The target is tRNA pseudouridine synthase B from Bacillota.

Target sequence: MKQYNGYLNVYKEKGMTSHDVVFKTRKLLKTKKIGHTGTLDPDAEGVLVLCIGKATKMVEYITDHEKVYEAEVVLGMETDTCDLSGVVTNEKQNIGIIQAVFQKVLEQFSGTISQKPPIYSAIRVNGKKLYHYARNGENVEIPSRLVHISKLSLLEFSEKTQRAIIRVTCSKGTYMRSLCRDIGTALGTYGCMGSLTRHQVGDFLIEEALKLSEIEEKVTEDQLDAHIYPLAYSLDGFKRITATEDGKKFLINGNKLYQWNVVESFDEFKPSEIIRLYDNEKLVGMGKFYFSDDEDGNYVKPSKLL

Starting minibinder sequence: MSYREKQDAIFAKARELAAADGIPAEDTEALIARIVESFGDEPDDDDGETDYLLMIQTIASFQGEEKAAPLKEFLESL

Here is the predicted structure of the unmutated complex.
Amino acid sequence: MKQYNGYLNVYKEKGMTSHDVVFKTRKLLKTKKIGHTGTLDPDAEGVLVLCIGKATKMVEYITDHEKVYEAEVVLGMETDTCDLSGVVTNEKQNIGIIQAVFQKVLEQFSGTISQKPPIYSAIRVNGKKLYHYARNGENVEIPSRLVHISKLSLLEFSEKTQRAIIRVTCSKGTYMRSLCRDIGTALGTYGCMGSLTRHQVGDFLIEEALKLSEIEEKVTEDQLDAHIYPLAYSLDGFKRITATEDGKKFLINGNKLYQWNVVESFDEFKPSEIIRLYDNEKLVGMGKFYFSDDEDGNYVKPSKLL
Amino acid sequence: MSYREKQDAIFAKARELAAADGIPAEDTEALIARIVESFGDEPDDDDGETDYLLMIQTIASFQGEEKAAPLKEFLESL
């Protein structure tokens, strides 16, 4: 029986849930050890990274990656879901936004911004999901959340249709539906999201993603191994430590690793920083850095061992 | 606790959270049955911790992603 350990870069097609992809992949690979690294809505498409085998211990570290989206902004209407599937709640005729105006407004949404989630979301307020309040017609104050948009570009703008395609590099938990709505609000036209494609999760690119039918072909042809990314892939954004010869036993046992147990200096590490744990050139886990006033000083504590 | 005992504890917590959201009990039981069928009686590794986290991910994917955090906290309390 063939066992896979690593990441699979899946192209989730429109109309599937992220968990449909996970269940189908579990059947294809004959293993339960598959998790996803952040869902896509059924109507969205693009990169869905699956962790397979030992890589399932790495789910949270891949989930924390920045994402790159291309989203369609539809001006002139607002819906209860903040996308085209919802009921129109506001609309404006003859809006006539020109590209230069759209581009100018877009500049307001770069960096750390405050964002209210869509009312039709799974976020809880007072012990109930927001969509519970929406379905029941109940009033609820929707809390704003800070999100980070590191890059925001206009790819296309149609003055005829009043629709745009934007490219967004953002932190986890950023709602593209809210962003599209908020852009429309800033323009004074209303807005909602049309299409959505996830182009990138960390170093996983849409150009390298495989559809489920392609994955099935590779399994049948015994060629899927070439498409499994190694356990260390897309983790270069985390600093590393490497156990010294004497430090290896402490690493293997999941013990605290002090400065004398590792090759790399702790000088540039930040409190609670996530650190890759190496035995020579082999990734063996992930840990966290801790400041300590104790006699032994600062240390890295393993969180996951592979 | 045994592997099965921890599974059952996670499922009991999941039933509680689902009921609070008004999810029909029969839908929750169908989901749990599907999970049990997939994961079986034995962990794949020494601690089974990854199995529990994948079960939690599965529950959250069907019943709401916000359930992941309280289920993980509950698991840690066991």
């Amino acid at each position: 029986m063939k066992q896979y350990n690593g990441y699979l870069n899946v192209y989730k097609e429109k109309g599937m849930t992220s968990h449909d992809v996970v269940f189908k992949t579990r059947k294809l690979l004959k293993t339960k050890k598959i998790g996803h690294t952040g869902t896509l809505d059924p109507d969205a498409e693009g990169v869905l990274v699956l962790c397979i085998g030992k890589a399932t211990k790495m789910v949270e570290y891949i989930t924390d990656h920045e994402k790159v989206y291309e989203a369609e902004v539809v001006l002139g209407m607002e819906t209860d879901t903040c996308d085209l599937s919802g009921v129109v709640t506001n609309e404006k005729q003859n809006i006539g936004i020109i590209q230069a105006v759209f581009q100018k407004v877009l500049e307001q949404f770069s960096g750390t911004i405050s964002q209210k989630p869509p009312i039709y979301s799974a976020i809880r307020v007072n012990g109930k999901k927001l969509y519970h309040y929406a379905r029941n017609g109940e009033n609820v104050e929707i809390p704003s959340r800070l999100v980070h948009i590191s890059k925001l570009s206009l790819l296309e703008f149609s003055e005829k249709t009043q629709r745009a395609i934007i490219r967004v590099t953002c932190s986890k938990g950023t709602y593209m539906r809210s962003l599209c709505r908020d852009i429309g609000t800033a323009l004074g036209t209303y807005g909602c999201m049309g299409s959505l494609t996830r182009h990138q999760v960390g170093d996983f690119l849409i150009e390298e993603a495989l559809k489920l039918s392609e994955i099935e072909e590779k399994v049948t042809e015994d060629q899927l191994d070439a498409h499994i990314y190694p356990l260390a892939y897309s983790l270069d954004g985390f600093k590393r430590i490497t156990a010294t010869e004497d430090g290896k036993k402490f690493l293997i046992n999941g013990n605290k690793l002090y400065q004398w147990n590792v090759v790399e200096s702790f000088d540039e590490f930040k409190p609670s920083e996530i650190i890759r744990l190496y035995d020579n050139e082999k990734l063996v886990g992930m840990g966290k850095f801790y400041f300590s006033d104790d006699e032994d000083g600062n240390y890295v504590k393993p969180s996951k061992l592979l | 606790m045994s592997y099965r005992e921890k599974q059952d504890a996670i499922f009991a917590k999941a039933r509680e959270l689902a009921a609070a959201d008004g999810i029909p009990a029969e839908d929750t039981e169908a989901l749990i049955a599907r999970i049990v069928e997939s994961f079986g009686d034995e962990p794949d590794d020494d601690d089974g911790e990854t199995d529990y986290l994948l079960m939690i991910q599965t529950i959250a994917s069907f019943q709401g992603e916000e359930k992941a955090a309280p289920l993980k906290e509950f698991l840690e309390s066991l």

All structures and binding outcomes here are computed predictions, and none has been measured in an assay.

Is the effect of L to I at binder position 54 on affinity positive, negative, or null?

Result: Strongly negative, by prediction. L54, in helix 3, rests against target K33, I34 and T56, whereas the mutant has no reliable pose. Isoleucine branches nearer the backbone and may fit this spot poorly. The starting sequence remains the working design.

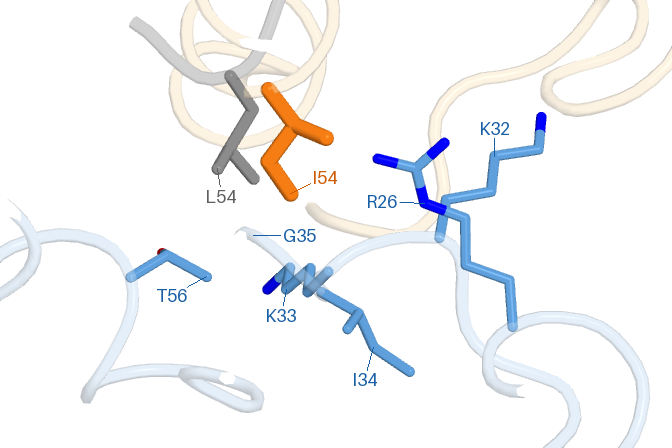
L to I at position 54 near target K33, I34 and T56, with the old side chain gray, the new one orange and target residues blue. Dashes in these pictures mark polar contacts in a single prediction; the text follows the consensus of the predictions, so the two can differ.

Do R to N at position 34 and E to A at position 65 strengthen or weaken the complex?

Result: They weaken the predicted complex and leave its arrangement uncertain. Binder R34 lies against target F23, while binder E65 only grazes target H36 and T39. Asparagine may be too short to cover the ring, but either replacement could be responsible.

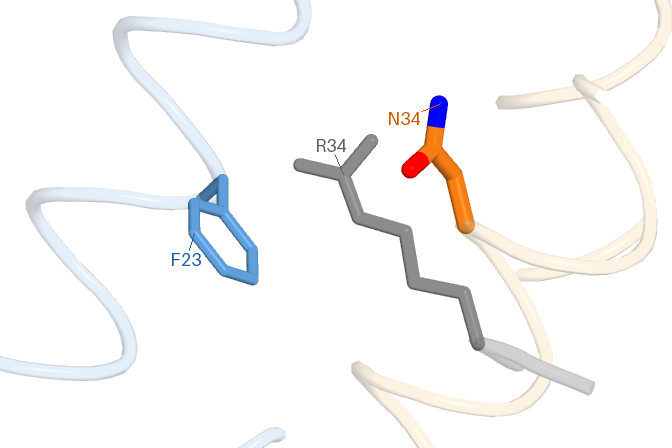
R to N at position 34 beside target F23.

Does the mutant with S to L at position 38 and Q to L at position 57 outperform the working design?

Result: No; it is predicted to bind far worse and cannot be placed reliably. Binder S38 hardly meets the target, but Q57 lies against target G35 and H36 and hydrogen-bonds to the H36 backbone. A leucine side chain cannot make that bond, which may contribute.

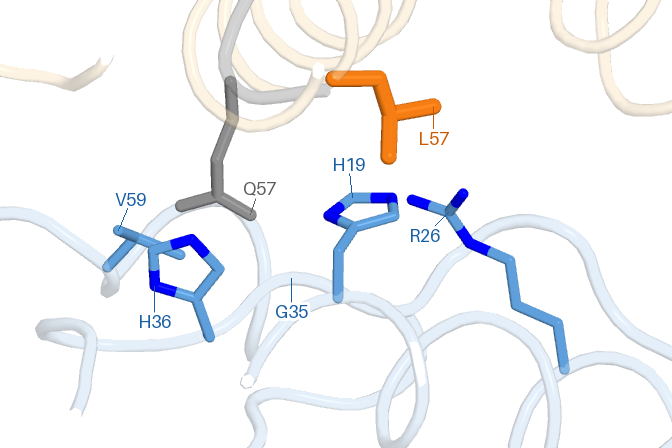
Q to L at position 57, overlaid on the earlier pose near target G35 and H36.

Is the effect of D to R at position 44 with Q to Y at position 57 positive, negative, or null?

Result: Strongly negative in the prediction, with no dependable pose. Binder D44 forms a salt bridge with target K32, beside K33, and both lysines would probably repel arginine. Tyrosine may also be too bulky to reproduce the hydrogen bond of binder Q57.

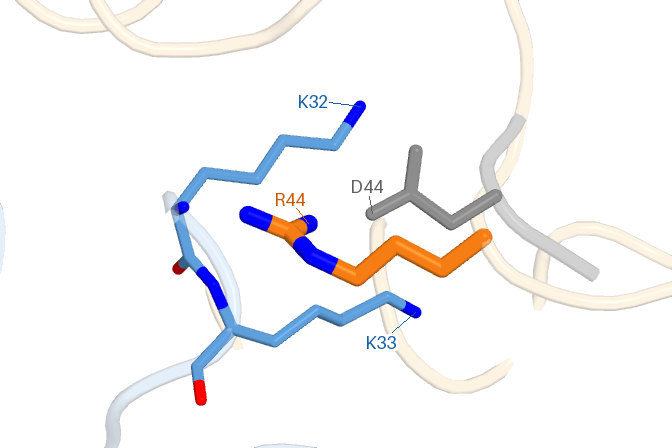
D to R at position 44, overlaid on the earlier pose near target K32 and K33.

Do L to F at position 54 and E to L at position 65 strengthen or weaken the complex?

Result: They greatly weaken the modelled complex, leaving no trustworthy pose. An aromatic ring may crowd the space that leucine fills beside target I34 and T56, though removing the charge of binder E65 could also matter.

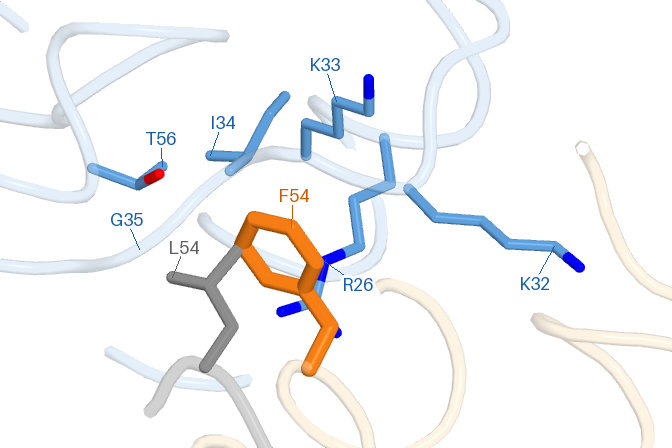
L to F at position 54 near target K33, I34 and T56.

Does the mutant with L to S at position 54 and E to V at position 66 outperform the working design?

Result: No; its computed binding is far poorer and its placement uncertain. Serine offers little of leucine's nonpolar surface, and valine cannot keep the salt bridges from binder E66 to target R124 and K129. Either loss could explain the decline.

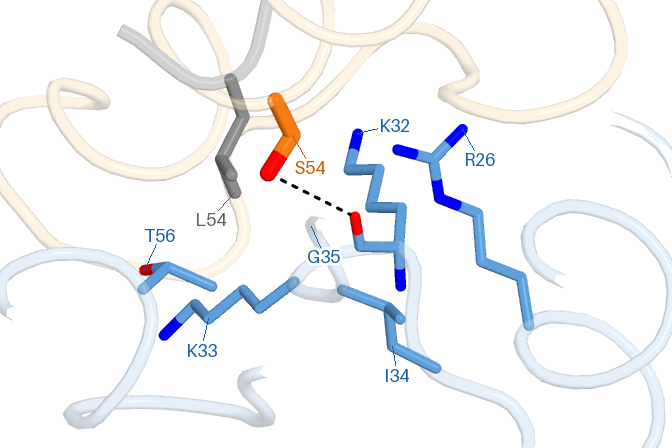
L to S at position 54 near target K33, I34 and T56.

Is the effect of R to W at position 34 with E to R at position 65 positive, negative, or null?

Result: Predicted to be strongly negative. Tryptophan could in principle stack on target F23, but no convincing pose emerges. Its bulk, or the charge reversal at binder position 65, may be the obstacle.

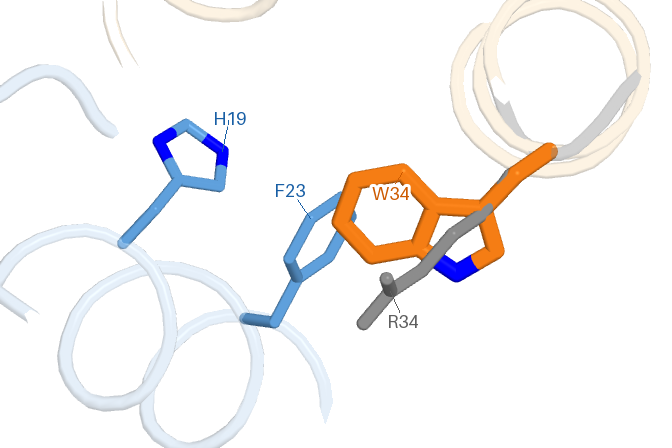
R to W at position 34, overlaid on the earlier pose near target H19 and F23.

Do I to L at position 35 and E to D at position 66 strengthen or weaken the complex?

Result: They greatly strengthen the predicted complex, and this mutant becomes the working design. Binder I35 has no lasting contact, whereas L35 reaches target F23, as does its helix 2 neighbour L31. Binder D51 also settles against target K32. The shorter D66 retains a salt bridge to target K129. Better burial of F23 is a plausible cause, though neither replacement is tested alone.

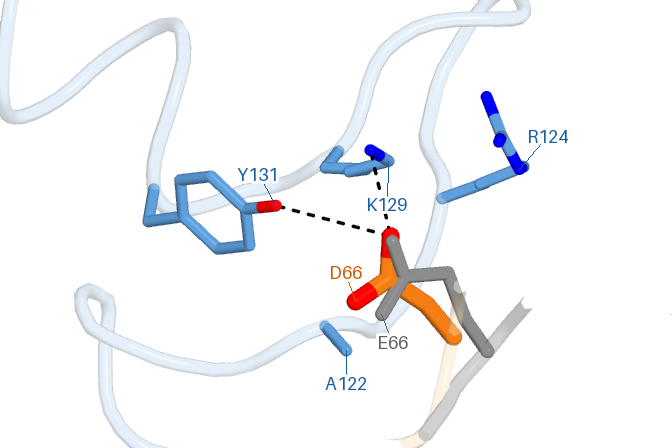
E to D at position 66 near target A122, R124, K129 and Y131.

Does the mutant with T to R at position 50 outperform the working design?

Result: Yes; it is predicted to bind better and is carried forward. Threonine only brushes target K33, T56 and K57, while arginine lies against them. The longer side chain's packing apparently outweighs the nearby positive charge of target K304.

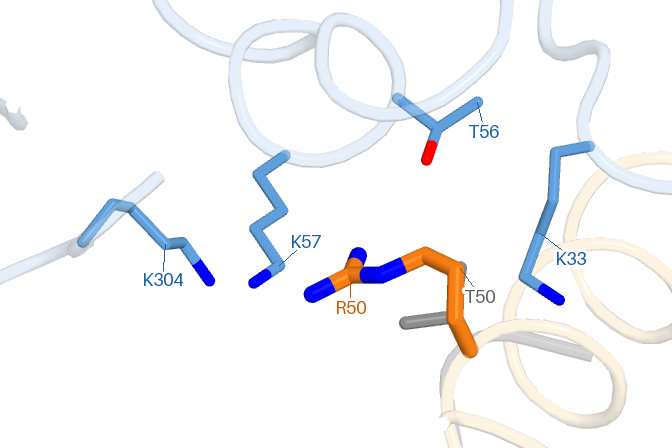
T to R at position 50 among target K33, T56, K57 and K304.

Is the effect of L to W at position 54 with Q to Y at position 63 positive, negative, or null?

Result: Strongly negative for computed affinity. Binder W54 loses contact with target I34, and binder F39 and E42 lose their backbone hydrogen bonds to target K32. Binder Y63 keeps the backbone bond to target K129. This suggests, without proving, that the large indole displaces the binder.

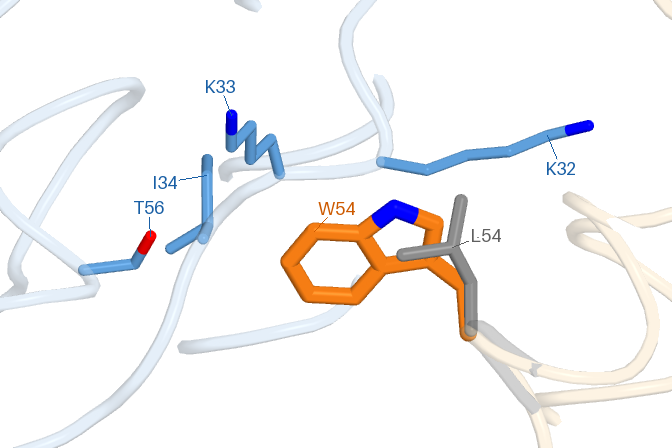
L to W at position 54 near target K32, K33, I34 and T56, with the old binder overlaid on the new pose.

Do I to L at position 23 and G to P at position 48 strengthen or weaken the complex?

Result: They strengthen the modelled complex, and both are kept. Binder L23, in a loop, gains a contact with target Y131 that isoleucine lacks. Binder position 48 has no persistent contact either way, so any benefit from proline may come from stiffening helix 3.

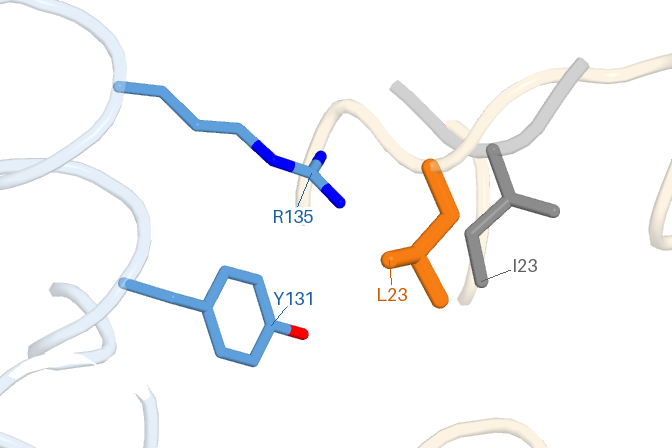
I to L at position 23 near target Y131 and R135.

Does the mutant with D to A at position 21 and D to W at position 44 outperform the working design?

Result: No; predicted binding falls sharply. Salt bridges disappear between binder D21 and target R124 and K129, and between binder D44 and target K33. Tryptophan spreads over target Q3, K30, T31 and K32, but that apparently cannot compensate for the lost charge pairing.

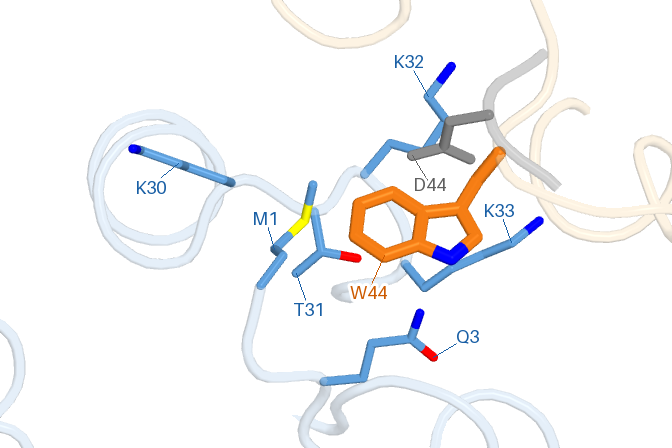
D to W at position 44 near target Q3, K30, T31, K32 and K33.

Is the effect of P to V at position 48 with D to A at position 66 positive, negative, or null?

Result: Strongly negative for expected affinity. Alanine removes the salt bridges from binder D66 to target R124 and K129, and binder D21 also loses its bridge to K129. Valine, like proline, makes no regular target contact, but could contribute by altering the backbone.

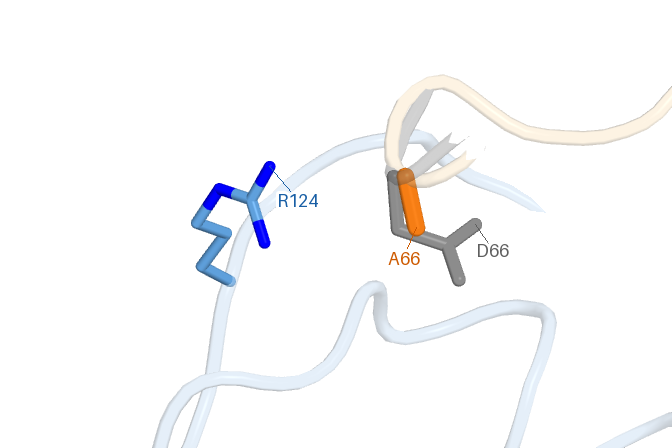
D to A at position 66 near target R124, with the old binder overlaid on the new pose.

Does E to D at position 42 strengthen or weaken the complex?

Result: It does neither appreciably in the prediction, so E42 stays. This binder loop residue hydrogen-bonds to target K32 through its backbone, which probably explains why a shorter side chain is tolerated.

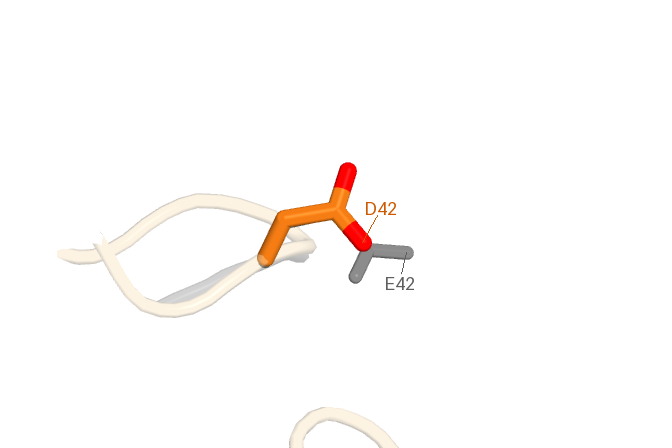
E to D at position 42, with no target residue close enough to draw.

Does the mutant with F to W at position 39 and F to S at position 62 outperform the working design?

Result: No; predicted binding is about on par, and neither replacement is kept. Binder W39 preserves the packing against target R26 and K32 and the backbone bond to K32. Binder S62 still touches target H19, so a ring seems dispensable there, at least in this pairing.

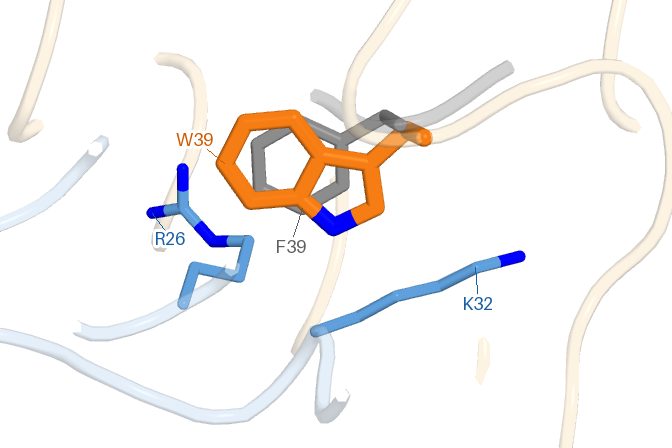
F to W at position 39 beside target R26 and K32.

Is the effect of L to I at position 31 with L to E at position 35 positive, negative, or null?

Result: Roughly null, as computed, and the working design stands. Both binder positions lose contact with target F23, but E35 gains a hydrogen bond to target H19 and a salt bridge to R26, while binder E37 now meets F23. These gains may offset the losses.

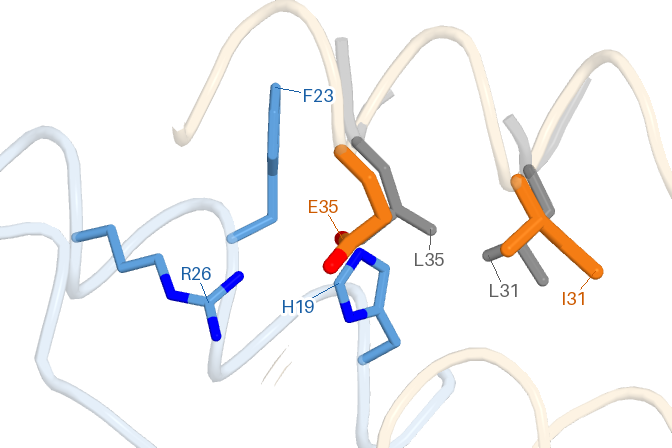
L to E at position 35 and L to I at position 31 near target H19, F23 and R26.

Do L to F at position 31 and Q to L at position 63 strengthen or weaken the complex?

Result: They strengthen the predicted complex, and both are kept. Binder F31 covers target H19 as well as F23, and binder T58 gains a hydrogen bond to target R26. Binder L63 loses the backbone bond to target K129 and only skims K129 and Y131. Broader aromatic packing is a likely explanation, although the replacements are not tested separately.

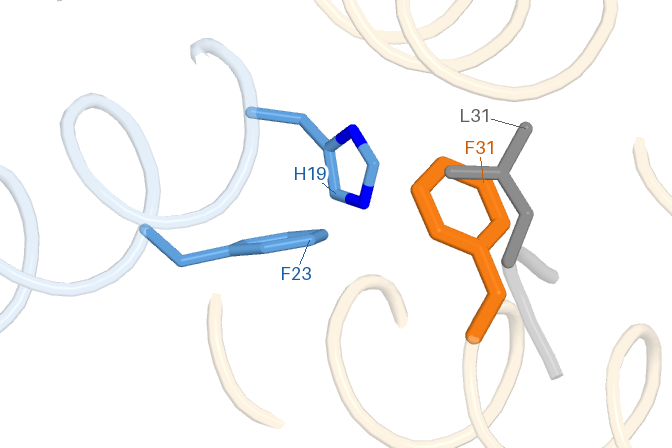
L to F at position 31 beside target H19 and F23.

This last mutant is the best design overall, with a confidently modelled interface and far better predicted binding than the start. It carries the new residues L23, F31, L35, P48, R50, L63 and D66.

Final sequence: MSYREKQDAIFAKARELAAADGLPAEDTEAFIARLVESFGDEPDDDDPERDYLLMIQTIASFLGEDKAAPLKEFLESL

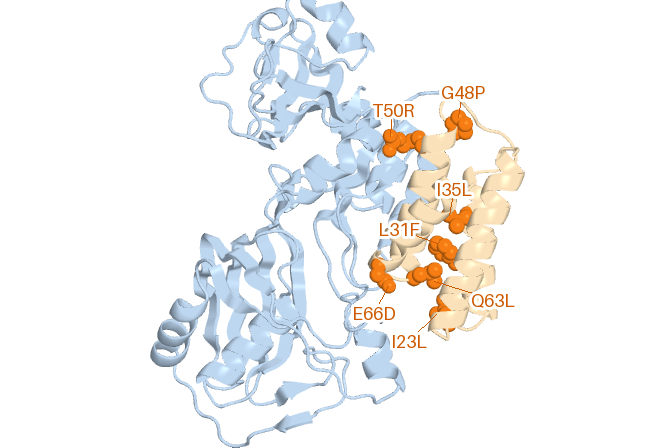
The final complex, with the target pale blue, the binder pale orange and side chains that differ from the start as orange spheres.

The predictions favor a binder with closely fitted packing flanked by acidic side chains. In helix 3, they favor leucine at position 54 against target K33, I34 and T56, glutamine at 57 bonding to the target H36 backbone, and arginine's long reach at 50. In helix 2, they favor an aromatic ring at 31 and leucine at 35, joining R34 around target F23. Aspartates at binder positions 44, 45 and 51 complement target K32 and K33, while D66 pairs with target R124 and K129, and binder D21 hydrogen-bonds to target Y131 and R135.

The predictions disfavor replacing binder L54, Q57 or R34, or removing the acids at 21, 44 and 66. Among these positions, only 54 is tested alone, and there even isoleucine sharply lowers predicted binding.